# Nanobody substitutions against a DUF6471 domain

The target is a DUF6471 domain-containing protein from Alphaproteobacteria.

Target sequence: MAAQRGIANGISNEYDGVRNDDEGAVKSDDKWVNMAKGILRAEMTRRGITYEQLAAKLAEMGVADTAVNIRNKVARGGFSAAFMLQCLVAVGCQTVRLDDR

Starting nanobody, numbered sequentially along the chain: QVQLQESGGGLVQAGGSLRLSCAASGHTSSIVAMGWFRQAPGKEREFVGAIVWSSGYTSYADSVKDRFTISRDNAKNTVYLEMNNLKPEDTAVYYCAAIAGSGGLLSDESVYNYWGQGTQVTVSS

Predicted complex (target, then binder):
Amino acid sequence: MAAQRGIANGISNEYDGVRNDDEGAVKSDDKWVNMAKGILRAEMTRRGITYEQLAAKLAEMGVADTAVNIRNKVARGGFSAAFMLQCLVAVGCQTVRLDDR
Amino acid sequence: QVQLQESGGGLVQAGGSLRLSCAASGHTSSIVAMGWFRQAPGKEREFVGAIVWSSGYTSYADSVKDRFTISRDNAKNTVYLEMNNLKPEDTAVYYCAAIAGSGGLLSDESVYNYWGQGTQVTVSS
Repeated sequence: MAAQRGIANGISNEYDGVRNDDEGAVKSDDKWVNMAKGILRAEMTRRGITYEQLAAKLAEMGVADTAVNIRNKVARGGFSAAFMLQCLVAVGCQTVRLDDR
Repeated sequence: QVQLQESGGGLVQAGGSLRLSCAASGHTSSIVAMGWFRQAPGKEREFVGAIVWSSGYTSYADSVKDRFTISRDNAKNTVYLEMNNLKPEDTAVYYCAAIAGSGGLLSDESVYNYWGQGTQVTVSS
């Protein structure tokens, strides 16, 4: 009973067994993905900027996107560094501290 | 899934004006922006200007921003490029292009996923 459980379930369940995919990439993304989207959301919240307003500000910088697409990109967190910089500039953020404050 | 058709190209004297049209059809609800690019013989295709679909915001290359105007007719899903005070160096094939689905930098050719076939503009001296 015990031996078969340990081996037969090695694929799965017990652990976070959660992933059938490669493990390393997922774990790295979780920490850095959360930090990146947290920074964007915090700057928007501090300034009271909605996704509709962010889309309009991006357009004034020559960047086309929709509020829906922006919200989805931010929620997923897998956006490009260029997208993050565009958004930060658009909301008026001139500096970002990466250390824990 | 979006089709683009340019029209309005032709021969014009220097100092003259010309208006290009680009009619979009198909899955037009996905359009985020529409733009104009041009390619002169022997040169790389370059950004001319673009309009953001939802806001109407327009952006132009520095070389044309005081002479060219982009507008949109919402009822016809059509974008116009009004070109004034034309110069011989404006001679090129003009392409209409659209960003659909995902967005991006208006001047970045690589973010435009739909293209028209182009229309020739020739400015004689």

All structures and outcomes here are computed predictions, untested by experiment.

## 1. S59H/L106M

What happens to binding with S59H/L106M?

Result: It is predicted to improve, and this design becomes the template for further substitutions. In CDR2, H59 reaches target loop residue G62, whereas serine had no steady contact. In CDR3, M106 keeps leucine's contacts with target G62 and A64, including the backbone hydrogen bond to G62. Binder V52 loses target A59, and binder Y57 its hydrogen bond to target E60. Either substitution could supply the gain.

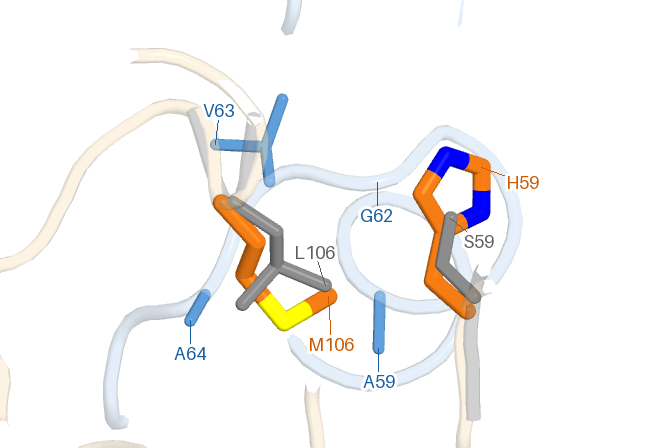
S59H/L106M near target A59, G62, V63 and A64, with old side chains gray, new ones orange and target residues blue. Dashes in these pictures mark polar contacts in a single prediction; the text counts only contacts that most of the models share.

## 2. Y57I

Is complex formation favoured or disfavoured by Y57I?

Result: Favoured, by prediction, so I57 joins the template. This CDR2 residue keeps tyrosine's contacts with target helix residues A59 and E60 and adds A56. Binder V52 and M106 also gain target A59, although binder S102 loses a hydrogen bond to target K73. A compact, branched side chain may sit better against these small alanines.

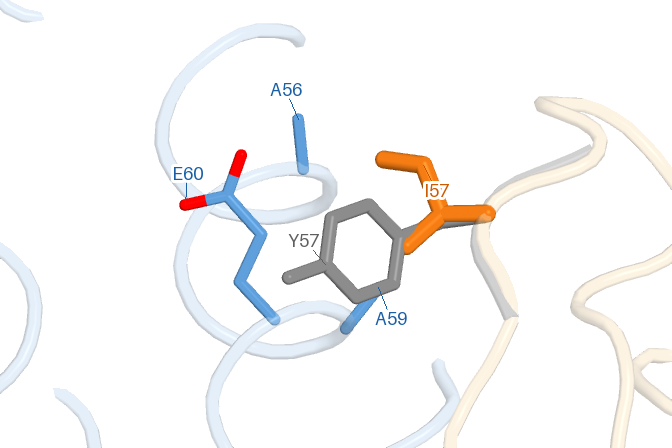
Y57I beside target A56, A59 and E60, with the old binder laid onto the new pose.

## 3. V52S

If the template acquires V52S, which way would binding move?

Result: Downward, in the model. Valine in CDR2 covers target A59 and A64, while serine only grazes A59. Binder H59 gains hydrogen bonds to the target backbone, but binder V32 and M106 lose contacts. The alanine methyl groups probably need a nonpolar partner.

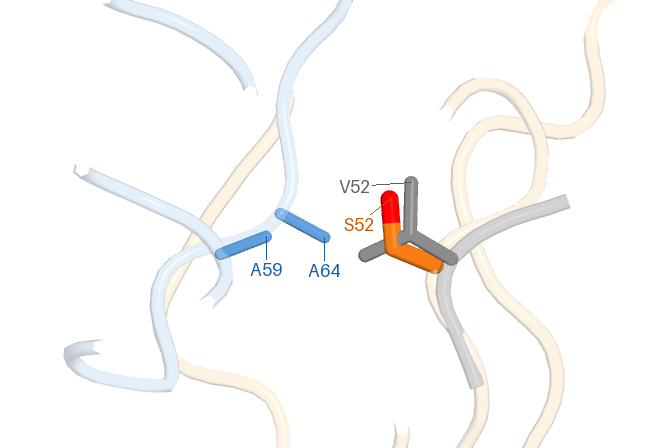
V52S near target A59 and A64.

## 4. A100S

Is A100S likely to strengthen binding?

Result: No, it is predicted to be about neutral, and the template keeps alanine. Neither residue at this CDR3 position steadily touches the target, so the added hydroxyl presumably has little to act on.

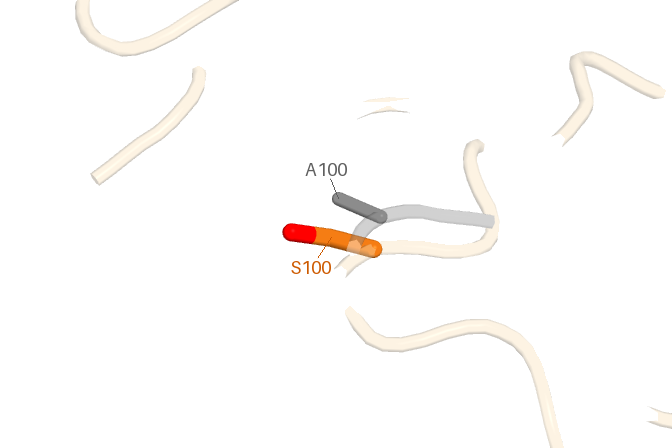
A100S, with no target residue close enough to draw.

## 5. I57M/I99V

What does I57M/I99V do to binding?

Result: Predicted binding weakens. M57 retains target A59 and E60 but loses A56, and shortening CDR3 residue 99 removes a faint contact with target A64. Binder V52 and M106 each lose an alanine contact too. Thinner nonpolar coverage may outweigh the regained hydrogen bond from binder S102 to target K73.

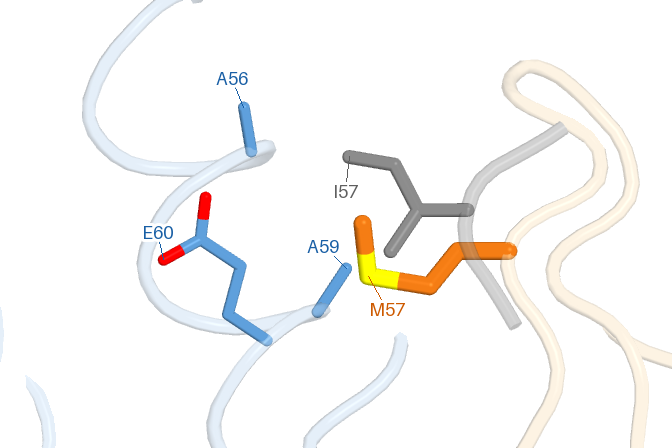
I57M beside target A56, A59 and E60.

## 6. S55N/V111T

Does S55N/V111T favour or disfavour the complex?

Result: The prediction favours it, and both substitutions enter the template. In CDR2, N55 brushes target A55, A56 and A59, where serine had no steady contact. CDR3 residue 111 has none before or after. The longer asparagine may help, but these light contacts cannot settle which substitution matters.

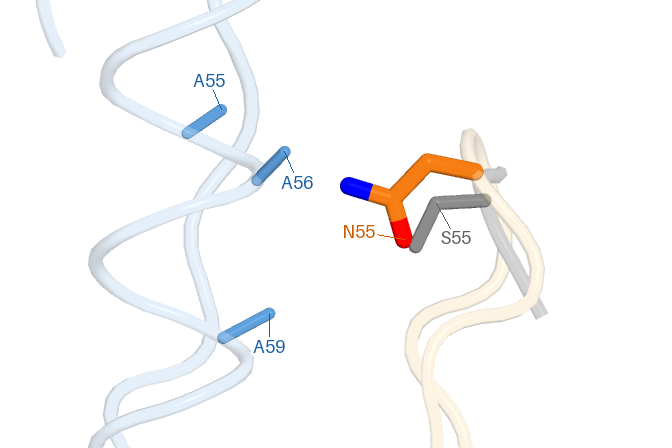
S55N near target A55, A56 and A59.

## 7. I57Y/G103Y

Supposing the template takes I57Y/G103Y, where does binding go?

Result: Far downward, by prediction. Y57 touches the same target residues as isoleucine. In CDR3, Y103 presses against target D65 and N69, which glycine only skimmed. Binder G101 loses its backbone hydrogen bond to target N69, and binder V52 loses target A64. Tyrosine already fared worse at 57, and a ring at 103 may also displace the loop.

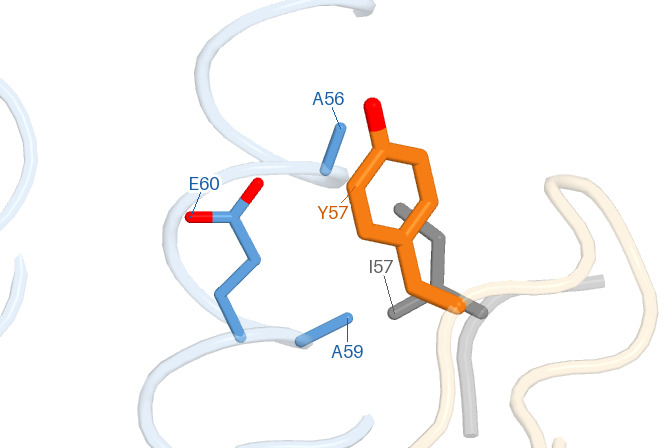
I57Y beside target A56, A59 and E60.

## 8. V32G

Is V32G likely to tighten binding?

Result: No, the model expects it to weaken. This CDR1 valine lies against target loop residues A64, D65 and T66, whereas glycine keeps only a trace of contact with T66. Binder V52 also loses target A64, suggesting that the valines support each other.

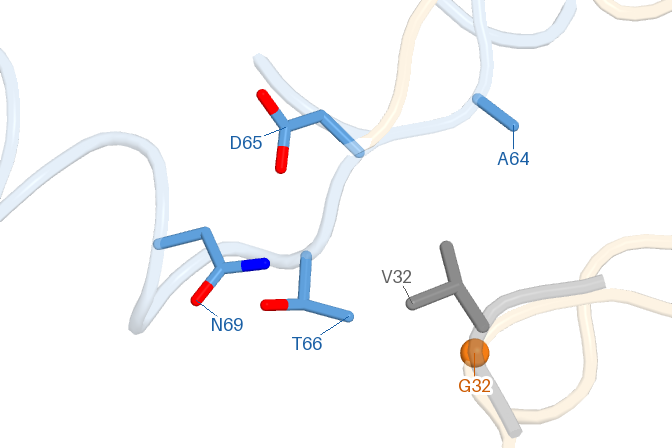
V32G near target A64, D65, T66 and N69.

## 9. S102N/G103P

What happens if we go with S102N/G103P?

Result: Predicted binding gets much weaker. In CDR3, N102 loses serine's light touch on target N69, while P103 settles against target D65. The hydrogen bond from binder G101 to target N69 disappears. Proline restricts the backbone and may distort this loop, though its effect is not isolated.

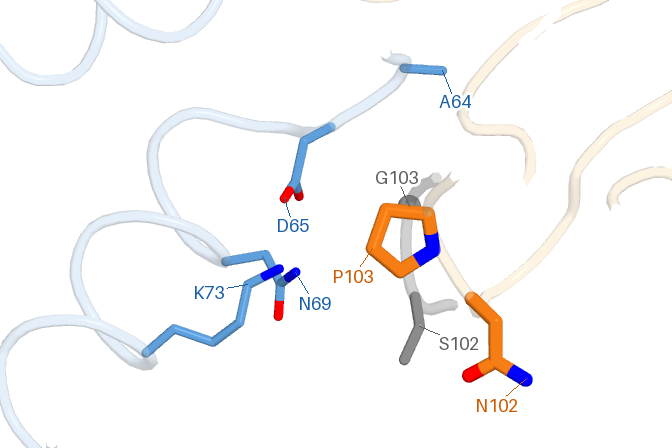
S102N/G103P near target A64, D65, N69 and K73.

## 10. N55R/G101R

Is complex formation helped or hindered by N55R/G101R?

Result: Hindered, in the prediction. R55 trades asparagine's light contacts along the helix for a firmer one with target A56. In CDR3, R101 merely grazes target N69, without glycine's backbone hydrogen bond. That loss is a plausible cause, and neither arginine gains a salt bridge to compensate.

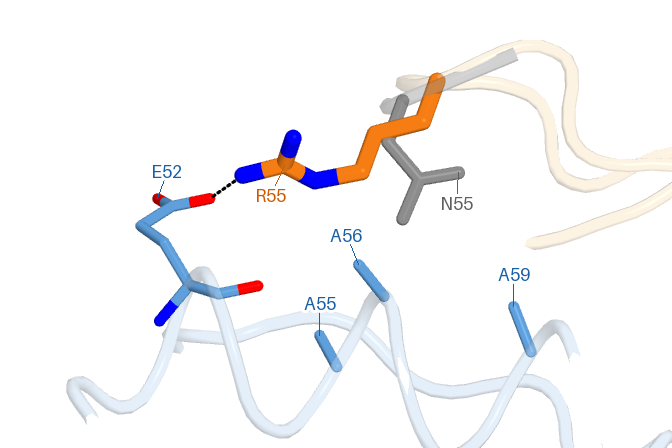
N55R near target E52, A55, A56 and A59.

## 11. V52L

With V52L in the template, which direction would binding take?

Result: Downward, the model suggests. Leucine touches target A59 and A64 just as valine does, so the contacts do not explain the drop. Since serine also fared worse, this site may need valine's size and shape as well as its nonpolar character.

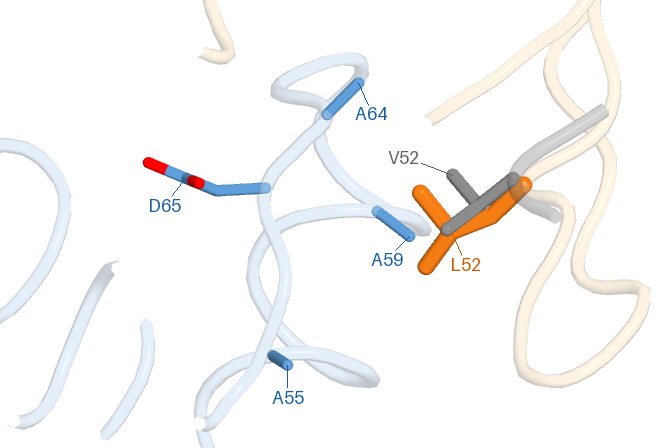
V52L near target A55, A59, A64 and D65.

## 12. H59M/M106F

Should H59M/M106F strengthen binding?

Result: No, a large loss is predicted. M59 keeps histidine's contact with target G62. F106 preserves the backbone hydrogen bond and adds target V63, but both it and binder V52 lose target A59. The rigid ring may fit less well than flexible methionine.

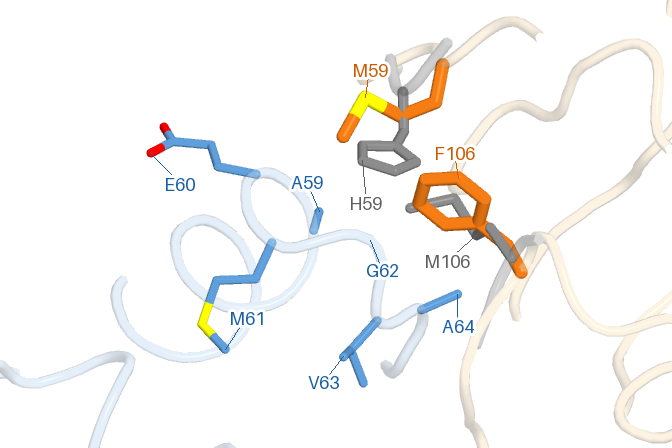
H59M/M106F near target A59 through A64.

## 13. I57W/G104L

What becomes of binding with I57W/G104L?

Result: It is predicted to fall sharply, and the model cannot place the binder reliably, so new contacts are unknown. In the template, I57 rests on the target helix and CDR3 residue G104 forms a backbone hydrogen bond with target A64. Added bulk at either site could obstruct this close approach.

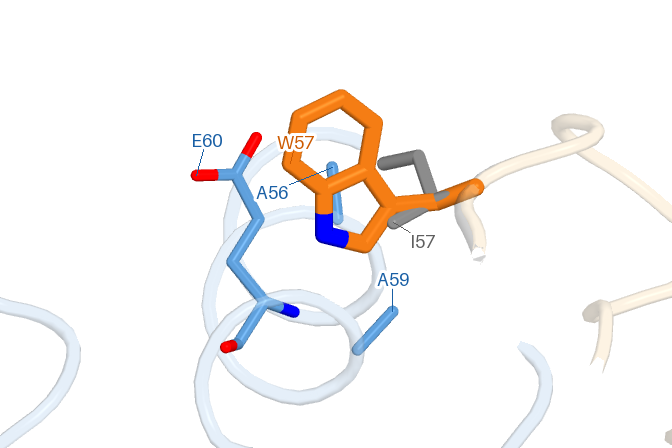
I57W near target A56, A59 and E60, with the variant laid onto the earlier design's pose.

## 14. N55Y/M106L

Is the complex favoured or disfavoured by N55Y/M106L?

Result: Strongly disfavoured, as modelled. Y55 makes firmer contact than asparagine with target A55 and A56, while L106 keeps target G62 and A64 but loses A59. Binder H59 gains hydrogen bonds to the target backbone, yet binder G101 loses its bond to target N69. Either substitution may shift the binder unfavourably.

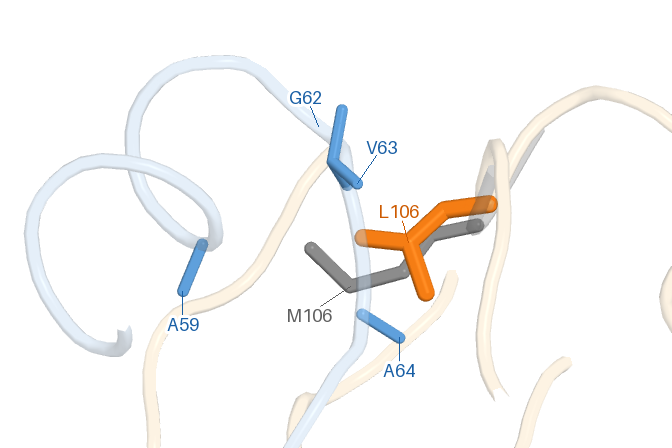
M106L near target A59, G62, V63 and A64.

## 15. I57L/L105F

If the template gains I57L/L105F, how would binding shift?

Result: Steeply downward, by prediction. L57 loses target E60, and binder V52 loses target A59. In CDR3, F105 leans on target V63, where leucine lightly touched G62, V63 and Q86. Altered branching at 57 or the ring at 105 could spoil the fit.

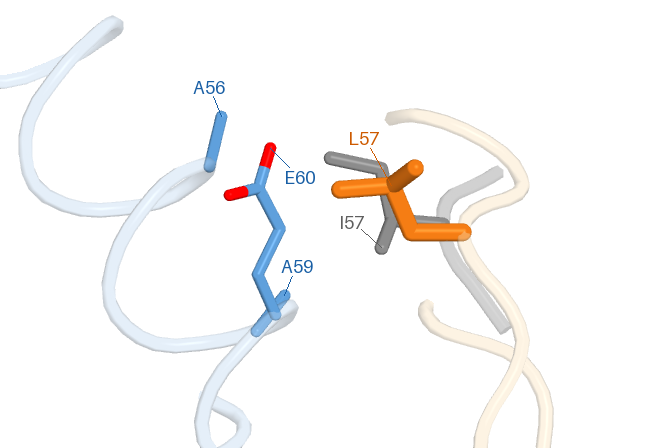
I57L beside target A56, A59 and E60.

## 16. H59W/M106Y

Is H59W/M106Y likely to improve binding?

Result: No, predicted binding is far weaker, with no trustworthy arrangement of the complex. Binder H59 and M106 both meet target G62 in the template, so larger rings may crowd that turn, although their contacts cannot be read.

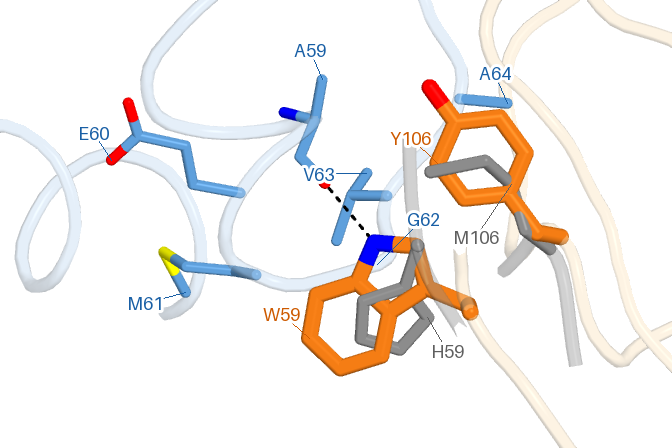
H59W/M106Y near target A59 through A64.

## 17. M106F

What happens to binding with M106F alone?

Result: It gets much weaker in the prediction. F106 keeps methionine's contacts and adds target V63, but binder V32 loses target A64, and binder V52 loses both A59 and A64. The ring apparently gains contact at its neighbours' expense, and could by itself account for the drop in design 12.

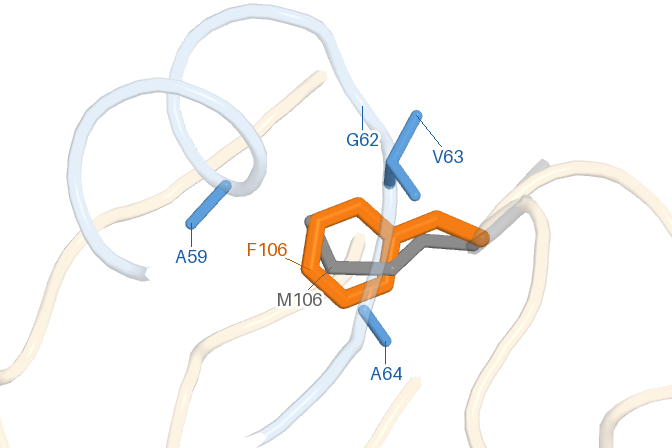
M106F near target A59, G62, V63 and A64.

## What the predictions favour

The best is design 6, which carries S55N/Y57I/S59H/L106M/V111T. It has a confidently modelled interface and is predicted to bind far better than the starting nanobody.

Final sequence: QVQLQESGGGLVQAGGSLRLSCAASGHTSSIVAMGWFRQAPGKEREFVGAIVWSNGITHYADSVKDRFTISRDNAKNTVYLEMNNLKPEDTAVYYCAAIAGSGGLMSDESTYNYWGQGTQVTVSS

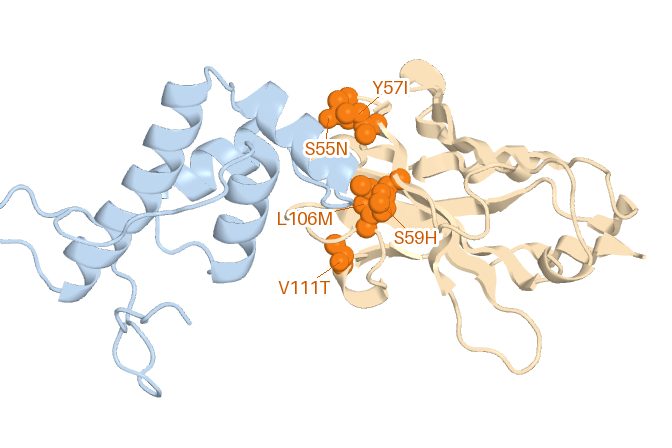
The final complex, with the target pale blue, the binder pale orange and side chains that differ from the start as orange spheres.

The predictions favour modest nonpolar side chains over the target's alanine-rich helix and adjoining loop. Binder V32 covers target A64, D65 and T66, binder V52 bridges target A59 and A64, and binder I57 lies along target A56, A59 and E60. Flexible methionine at binder 106 spans target A59, G62 and A64, with binder H59 also meeting G62. Binder N55 and T111 are favoured as a pair, their separate contributions unknown.

CDR3 supplies backbone hydrogen bonds, from binder G101 to target N69, G104 to target A64 and M106 to target G62. The predictions favour keeping glycine at binder 101, 103 and 104, though each was replaced only alongside another substitution. They argue against stripping the valine at 32, resizing the one at 52, or adding aromatic bulk at 57 or 106. Extra contacts appear to help only when the neighbouring fit survives.